The target was G-type lectin S-receptor-like serine/threonine-protein kinase SD3-1 (SD31) from Arabidopsis thaliana.

Target sequence: EIQLGSKLVVGENTLWVSNNGDFALGFFNPPGLLNRFSIGIWFNSNSIPYDQRKVVWVAGAGVVVSDNSSYFELTRNGELVLFDSLLGVPVWNSKTNRFSVSSALLRDDGNLVLLKDREEIVWQSFG

Starting antibody Fv, with heavy chain (HC) and light chain (LC) each numbered sequentially: VH: QVQLQESGPGLVKPSQTLSLTCSFSGFSFSTSRYRVGWIRQPSGKGLEWLAHIPYSGITNYNPSLKSRLTISKDTSKNQVSLKITSVTAADTAVYFCARIRYDMLGGYTAMDVWGQGTLVTVSS VL: DIQMTQSTSSLSASVGDRVTITCRASQSISNYLSWYQQKPGKAVKLLIYDASNLETGVPSRFSGSGSGTDYTLTISSLQQEDFATYFCQQYNNYPVTFGQGTKLEIK

This is the structural model for those sequences.
Amino acid sequence: EIQLGSKLVVGENTLWVSNNGDFALGFFNPPGLLNRFSIGIWFNSNSIPYDQRKVVWVAGAGVVVSDNSSYFELTRNGELVLFDSLLGVPVWNSKTNRFSVSSALLRDDGNLVLLKDREEIVWQSFG
Amino acid sequence: QVQLQESGPGLVKPSQTLSLTCSFSGFSFSTSRYRVGWIRQPSGKGLEWLAHIPYSGITNYNPSLKSRLTISKDTSKNQVSLKITSVTAADTAVYFCARIRYDMLGGYTAMDVWGQGTLVTVSS
Amino acid sequence: DIQMTQSTSSLSASVGDRVTITCRASQSISNYLSWYQQKPGKAVKLLIYDASNLETGVPSRFSGSGSGTDYTLTISSLQQEDFATYFCQQYNNYPVTFGQGTKLEIK
């Protein structure tokens, strides 16, 4: 389970991983772009080369950030926020600050969900 | 030891196709942390990036030259080739190949190993 | 296309000098900039990547700095082997582009 305040930073190259390990959420470089990074979900395998990875979901329909200090955060207000630290602005958010989000979960089917009371889905990536 | 070596014709007539080959050793192209690219330098002038190619995925070309360029690879021979069609005197340059390092996110970081270059002259 | 300008094409210096070579981008490049050394008859050598990271095997007298549009390569105490041409390169956007070079000459 992903707790409020959890953050992924471009330069740290860290991932949120589903419980069974089959899916990962993290930054990736979209094809055809140079040093631009999106948040996506993909099938998590060490045997698949980086540039052959199949991304099944992308935050904000492919919005990007441009530097190593940019981040993706589950804020303490319950929003997923993709923040461009160079520009000093958010480029996408889930708009869930009034949904009483308690946590997030990357499910074993690759669906990222935001939970109320750790059980009720109030937002989902595949929706 | 990582090494790259360019080979080419030396002299090409105008309107013909220029073909260049980069032969490399000392790294695994198939592990996908590297690209191989082509750069040229006309005499007394700056460097111009032409194209680069990964083991798999999207090739990228300089848009100003894209209609005349074809980059290709032969992984069994550890070679990357570049063709430039319809050459003119403006294509006279030293041509370099280089290995390009990409980070774990697929971000470009540097041309970390270069060949020595090969001169190509376009002349009647 | 992002133009990279090295305003000084030639710079004279003596061994032991502190030398600064500048590079300006036509728009912000988010520290996606490398520095290269080119000598006649030798392969081009990477010195600095991502504006400030020293490449493995490059002497510590080389350093890079800058942000936004303005970047510098500094050689803290010039050595005889440092007389060469230095190029910057941006890799923020395609096409990747180079500065025209700064030739560092013996005074």

All structures and binding effects here came from computational prediction, and none was measured at the bench.

## Round 1: Three loops

HC R35Y+L105Y and LC S30T changed CDR-H1, CDR-H3 and CDR-L1. The parent, meaning the best design so far, was the starting Fv, which had no reliable pose to read contacts from. These edits yielded a looser predicted binder. Its placement was also uncertain, leaving the loss unexplained.

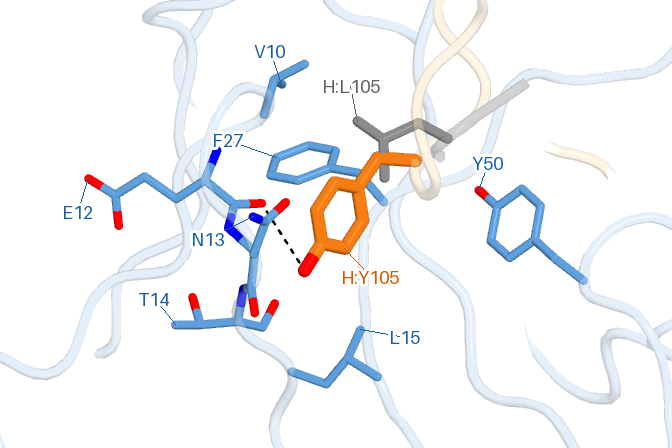
HC L105Y, with the old side chain gray, the new one orange, and target residues including Asn13, Leu15 and Tyr50 blue. Only one of the repeated predictions is pictured each time, with dashes for its possible hydrogen bonds; the text goes by what most predictions agree on, which may be fewer bonds.

## Round 2: CDR-H3 and CDR-L1

HC G107T+Y108L and LC Y32S replaced a flexible glycine and two aromatics, none with known contacts. In this variant, modelled binding was weaker than in the parent. No dependable pose emerged to show why, and the parent stayed.

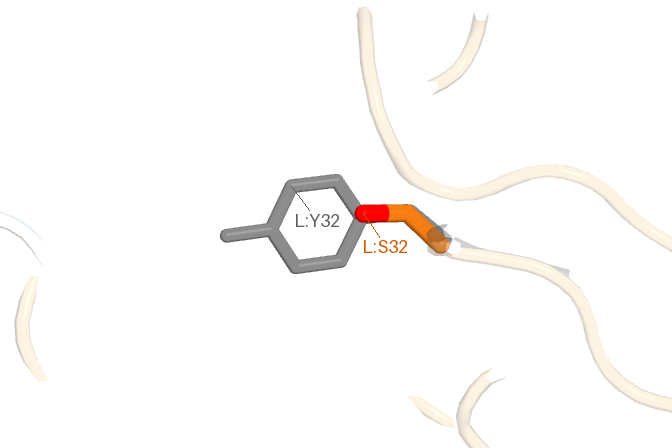
LC Y32S, with the old binder overlaid on the new pose and no target residue near enough to draw.

## Round 3: Two tyrosines

HC P54Y+L105Y put tyrosines into CDR-H2 and CDR-H3 of the still unplaced parent. The pair compromised predicted affinity and was dropped. Again, the docking was too uncertain to interpret.

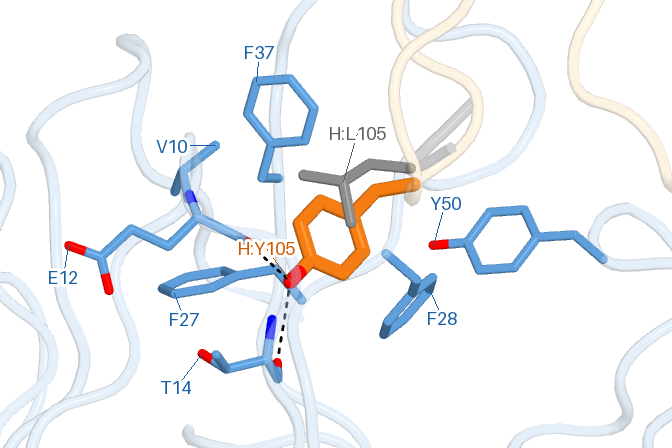
HC L105Y near target Val10, Phe27, Phe37 and Tyr50.

## Round 4: Three aromatics

HC P54Y+M104W+L105F combined the CDR-H2 tyrosine with two CDR-H3 rings, replacing residues whose contacts were unknown. With these edits, predicted binding got better, and the variant became the parent.

There was now a credible pose. HC Tyr54 rested against target Asp51. HC Trp104 contacted target Glu12, Asn13 and Leu15, hydrogen bonding to Asn13. HC Phe105 met target Val10, Gly11 and Phe37, while its backbone hydrogen bonded to target Tyr50 and the Asn29 backbone. The broad rings plausibly anchored CDR-H3 on this partly hydrophobic surface, though no single edit could take the credit.

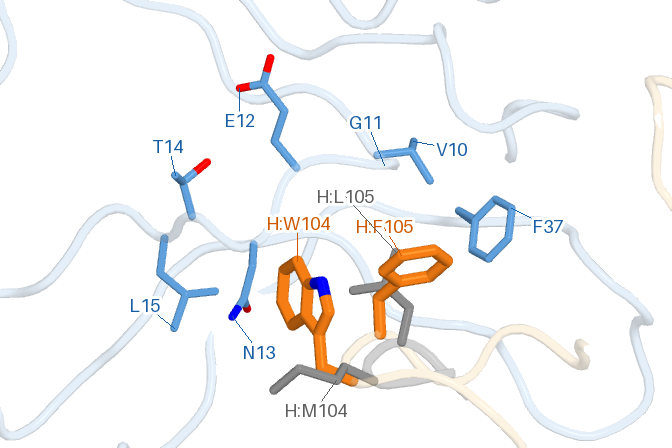
HC M104W+L105F beside target Val10, Asn13, Leu15 and Phe37.

## Round 5: HC positions 54 and 105

HC Y54P+F105L removed the tyrosine on target Asp51 and the phenylalanine on target Val10, Gly11 and Phe37. The computed verdict was worse binding, so the parent stayed. The pose became unreliable, suggesting that HC Trp104, the only remaining change from the start, could not settle it alone.

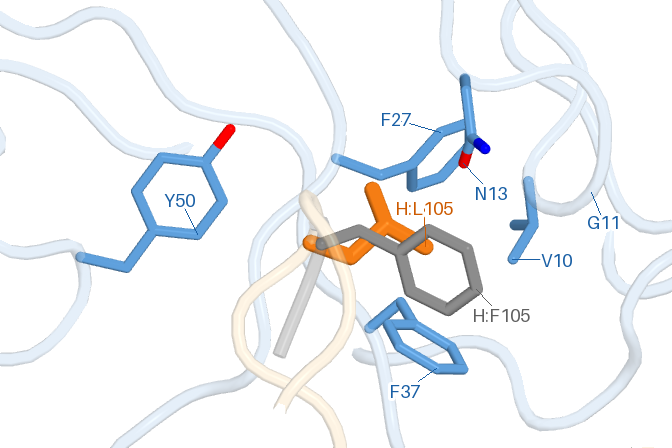
HC F105L near target Val10, Gly11, Phe37 and Tyr50.

## Round 6: Proline and aspartate

HC Y54P+F105D removed the same rings and placed an acid where the phenylalanine had met target Val10 and Phe37. This yielded a far looser predicted binder, with no trustworthy pose. Only Asp versus Leu separated it from round 5, so the extra loss may have reflected the cost of bringing a charge onto a nonpolar patch.

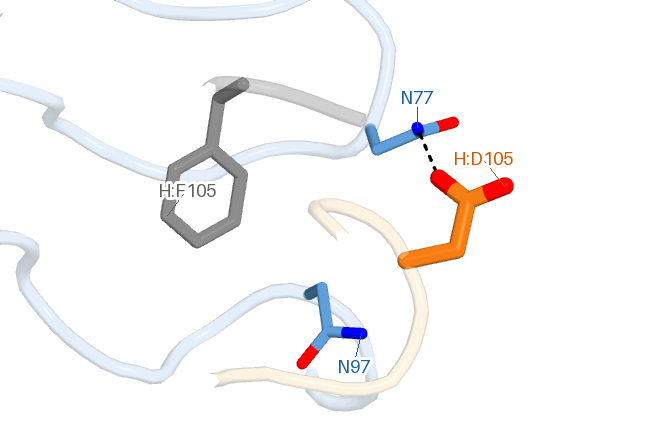
HC F105D with target Asn77 and Asn97, the old binder overlaid on the new pose.

## Round 7: Including HC position 55

HC Y54P+Y55E+F105L repeated the round 5 edits and also replaced HC Tyr55, which grazed target Asp51 and Gln52. Here the expected binding was weaker than in the parent. The pose was uncertain, and since round 5 had lost similarly, the glutamate's own effect was unclear.

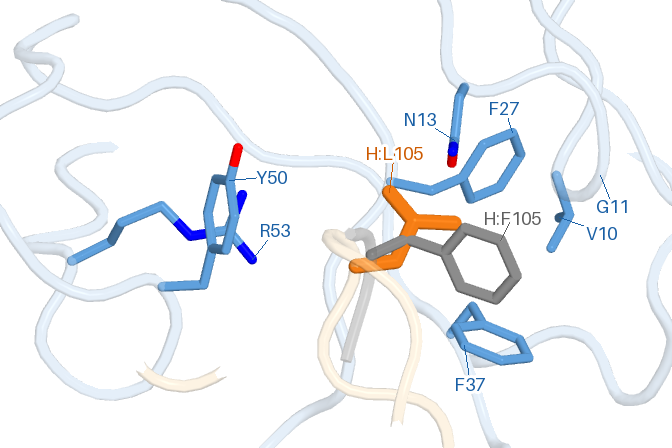
HC F105L among target Val10, Phe37, Tyr50 and Arg53.

## Round 8: Including HC position 103

HC Y54P+D103Y+F105L paired those two reversions with a ring in place of HC Asp103, which had no consistent target contact. The set reduced predicted affinity, leaving the round 4 parent in place. No clear pose formed, and a ring at HC 103 apparently could not replace the two removed.

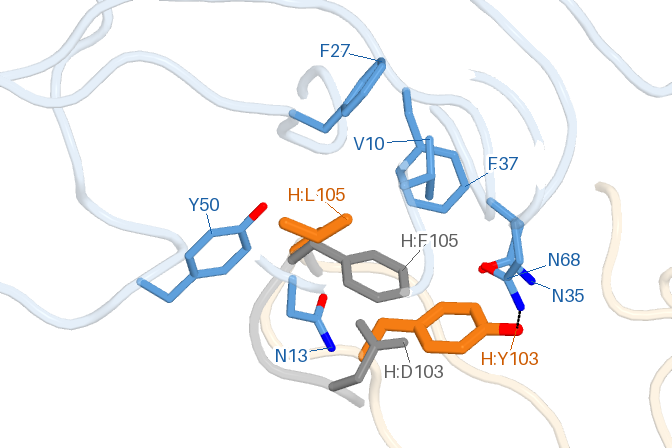
HC D103Y+F105L with target Phe27, Asn35, Phe37 and Tyr50.

## Round 9: HC position 106

HC G106R replaced a CDR-H3 glycine that brushed target Asn29 and Tyr50. With this single edit, predicted binding got far better, and it was carried forward.

The arginine only skimmed target Gly11, Asn35 and Phe37, but its surroundings rearranged. HC Ile58 reached target Pro31. HC Tyr102 left target Tyr50 and hydrogen bonded to the Asn29 backbone, while HC Trp104 traded packing against target Asn13 for Phe28. HC Ser56 lost a backbone hydrogen bond to target Asp51. The benefit may have been indirect, with a less flexible loop seating its aromatics better.

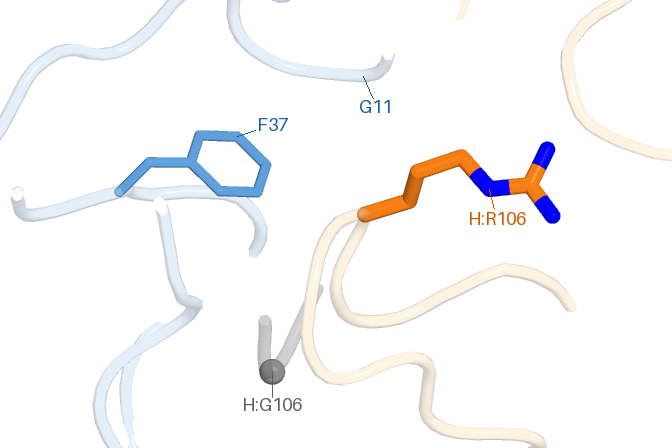
HC G106R near target Gly11 and Phe37, the old binder overlaid on the new pose.

## Round 10: Polar residues in CDR-H3

HC F105S+Y108N replaced the phenylalanine, now against target Asn13, Leu15, Trp42 and Tyr50, and a tyrosine lying on target Leu34. The modelled verdict was worse binding, and neither edit was kept.

HC Asn108 preserved both the contact with target Leu34 and a backbone hydrogen bond to Asn35. HC Ser105 offered only a hydrogen bond to target Asn13. Lost hydrophobic packing at HC 105 seemed the likelier cause, although the edits were not separated.

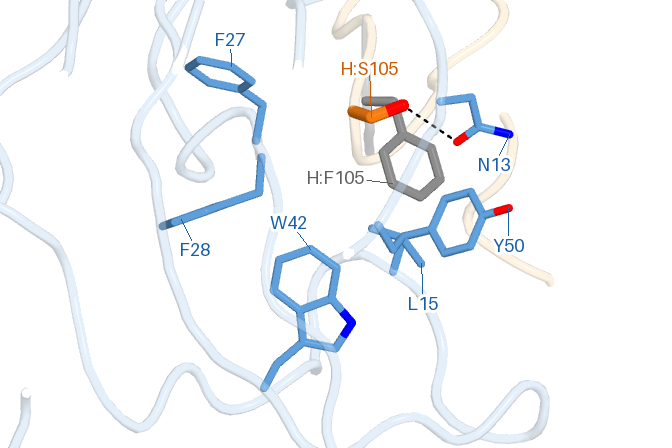
HC F105S facing target Asn13, Leu15, Trp42 and Tyr50.

## Round 11: CDR-H1 and CDR-L3

HC R35E and LC Y94V changed an arginine with no lasting target contact and a tyrosine covering target Leu33 and Leu34. Together they yielded a looser predicted binder, so the parent stayed.

The pose shifted. HC Glu35 hardly reached target Gly32, and LC Val94 held target Leu34 but lost Leu33. Valine was perhaps too short to span both leucines, though the charge reversal could also have contributed.

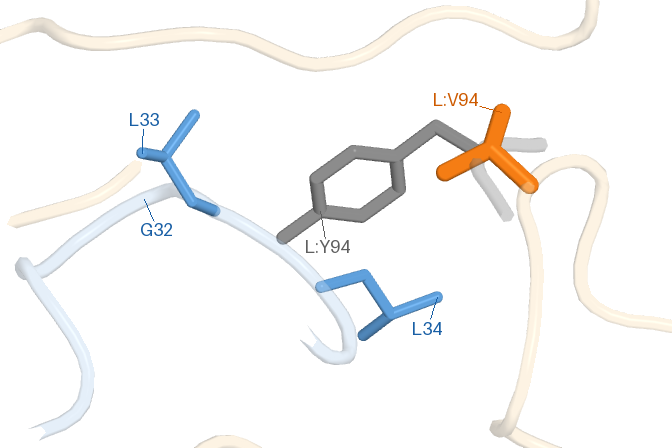
LC Y94V beside target Gly32, Leu33 and Leu34.

## Round 12: The CDR-H1 arginines

HC R33G+R35Y replaced two arginines, neither steadily touching the target. In this variant, computed binding was far stronger, making it the new parent.

The HC Gly33 backbone hydrogen bonded to target Asp51. HC Tyr35 lay against target Gly32 and hydrogen bonded to its backbone. HC Tyr54 and Tyr102 both gained contact with target Pro31, and HC Tyr54 hydrogen bonded to target Asp51. Glycine probably allowed a closer approach while tyrosine covered exposed backbone, but the gain belonged to the pair.

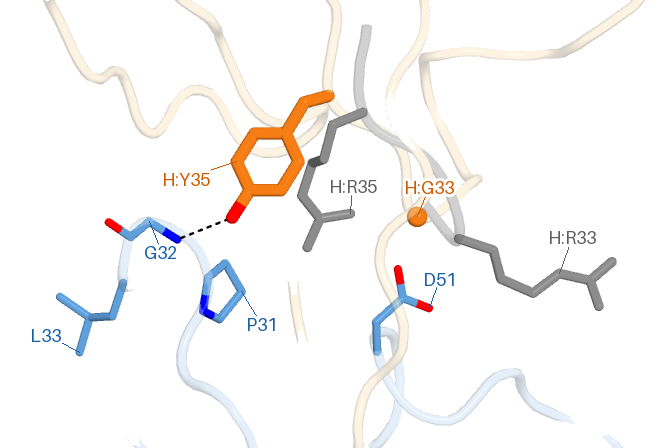
HC R33G+R35Y with target Pro31, Gly32, Leu33 and Asp51.

## Round 13: HC positions 103 and 107

HC D103Q+G107T altered two CDR-H3 residues in slight contact with target Asn29. The edits severely compromised predicted affinity and were discarded.

HC Gln103 still grazed target Asn29, while HC Thr107 pressed against target Leu34 and Asn35 and hydrogen bonded to the latter's backbone. However, HC Tyr35 lost its packing against target Gly32, and HC Tyr54 and Trp104 lost interactions with target Asp51. The branched threonine may have nudged the loops out of register, though the lost charge could also have mattered.

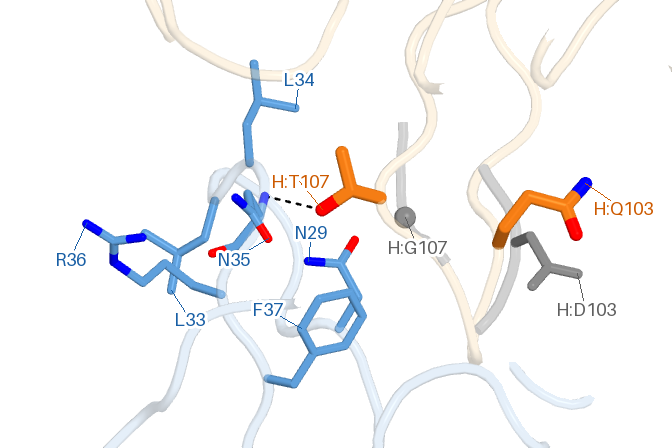
HC D103Q+G107T near target Asn29, Leu34 and Asn35.

## Round 14: CDR-H2 and CDR-H3

HC Y54V+Y55H+F105Y changed three rings. HC Tyr54 had engaged target Pro31 and Asp51, HC Tyr55 had brushed target Asp51 and Gln52, and HC Phe105 had covered target Asn13, Leu15, Trp42 and Tyr50. Predicted binding stayed about where it was, and the parent was retained.

HC Val54 and His55 made only glancing contacts. HC Tyr105 kept target Trp42 and hydrogen bonded to Arg53, while HC Ser32 picked up target Tyr50 and Asp51. These gains may have offset the losses.

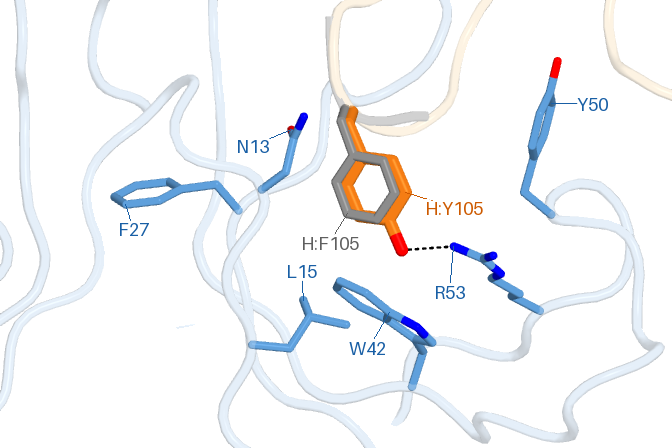
HC F105Y among target Leu15, Trp42, Tyr50 and Arg53.

## The design and the interface

The best design was the round 12 variant, carrying HC R33G+R35Y+P54Y+M104W+L105F+G106R with an unchanged LC. It had a confidently modelled interface and far better predicted binding than the start.

Final sequence: VH: QVQLQESGPGLVKPSQTLSLTCSFSGFSFSTSGYYVGWIRQPSGKGLEWLAHIYYSGITNYNPSLKSRLTISKDTSKNQVSLKITSVTAADTAVYFCARIRYDWFRGYTAMDVWGQGTLVTVSS VL: DIQMTQSTSSLSASVGDRVTITCRASQSISNYLSWYQQKPGKAVKLLIYDASNLETGVPSRFSGSGSGTDYTLTISSLQQEDFATYFCQQYNNYPVTFGQGTKLEIK

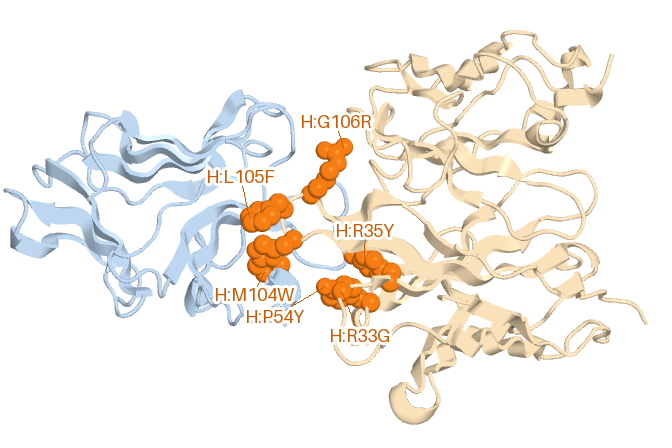
The whole final complex, with the target pale blue, the binder pale orange and side chains differing from the start as orange spheres.

The predictions favored large aromatics in CDR-H3: HC Trp104 against target Phe28, Trp42, Tyr50, Asp51 and Val55, and HC Phe105 against target Leu15, Trp42 and Tyr50. Tyrosine at HC 105 was tolerated in one combination that retained HC Trp104. Arginine was strongly preferred to glycine at HC 106, and in the final model it formed a salt bridge with target Asp67.

They also favored tyrosines along the target's Asn29 to Asn35 loop, at HC 35, 102 and 108 and LC 32 and 94, where they supplied packing and hydrogen bonds. HC Gly33 and Tyr54 suited target Asp51, although that tyrosine was replaceable in round 14.

The choices to avoid, all tested only in combinations, were leucine, serine and especially aspartate at HC 105, a return to proline at HC 54, HC Glu35 with LC Val94, and HC Gln103 with Thr107.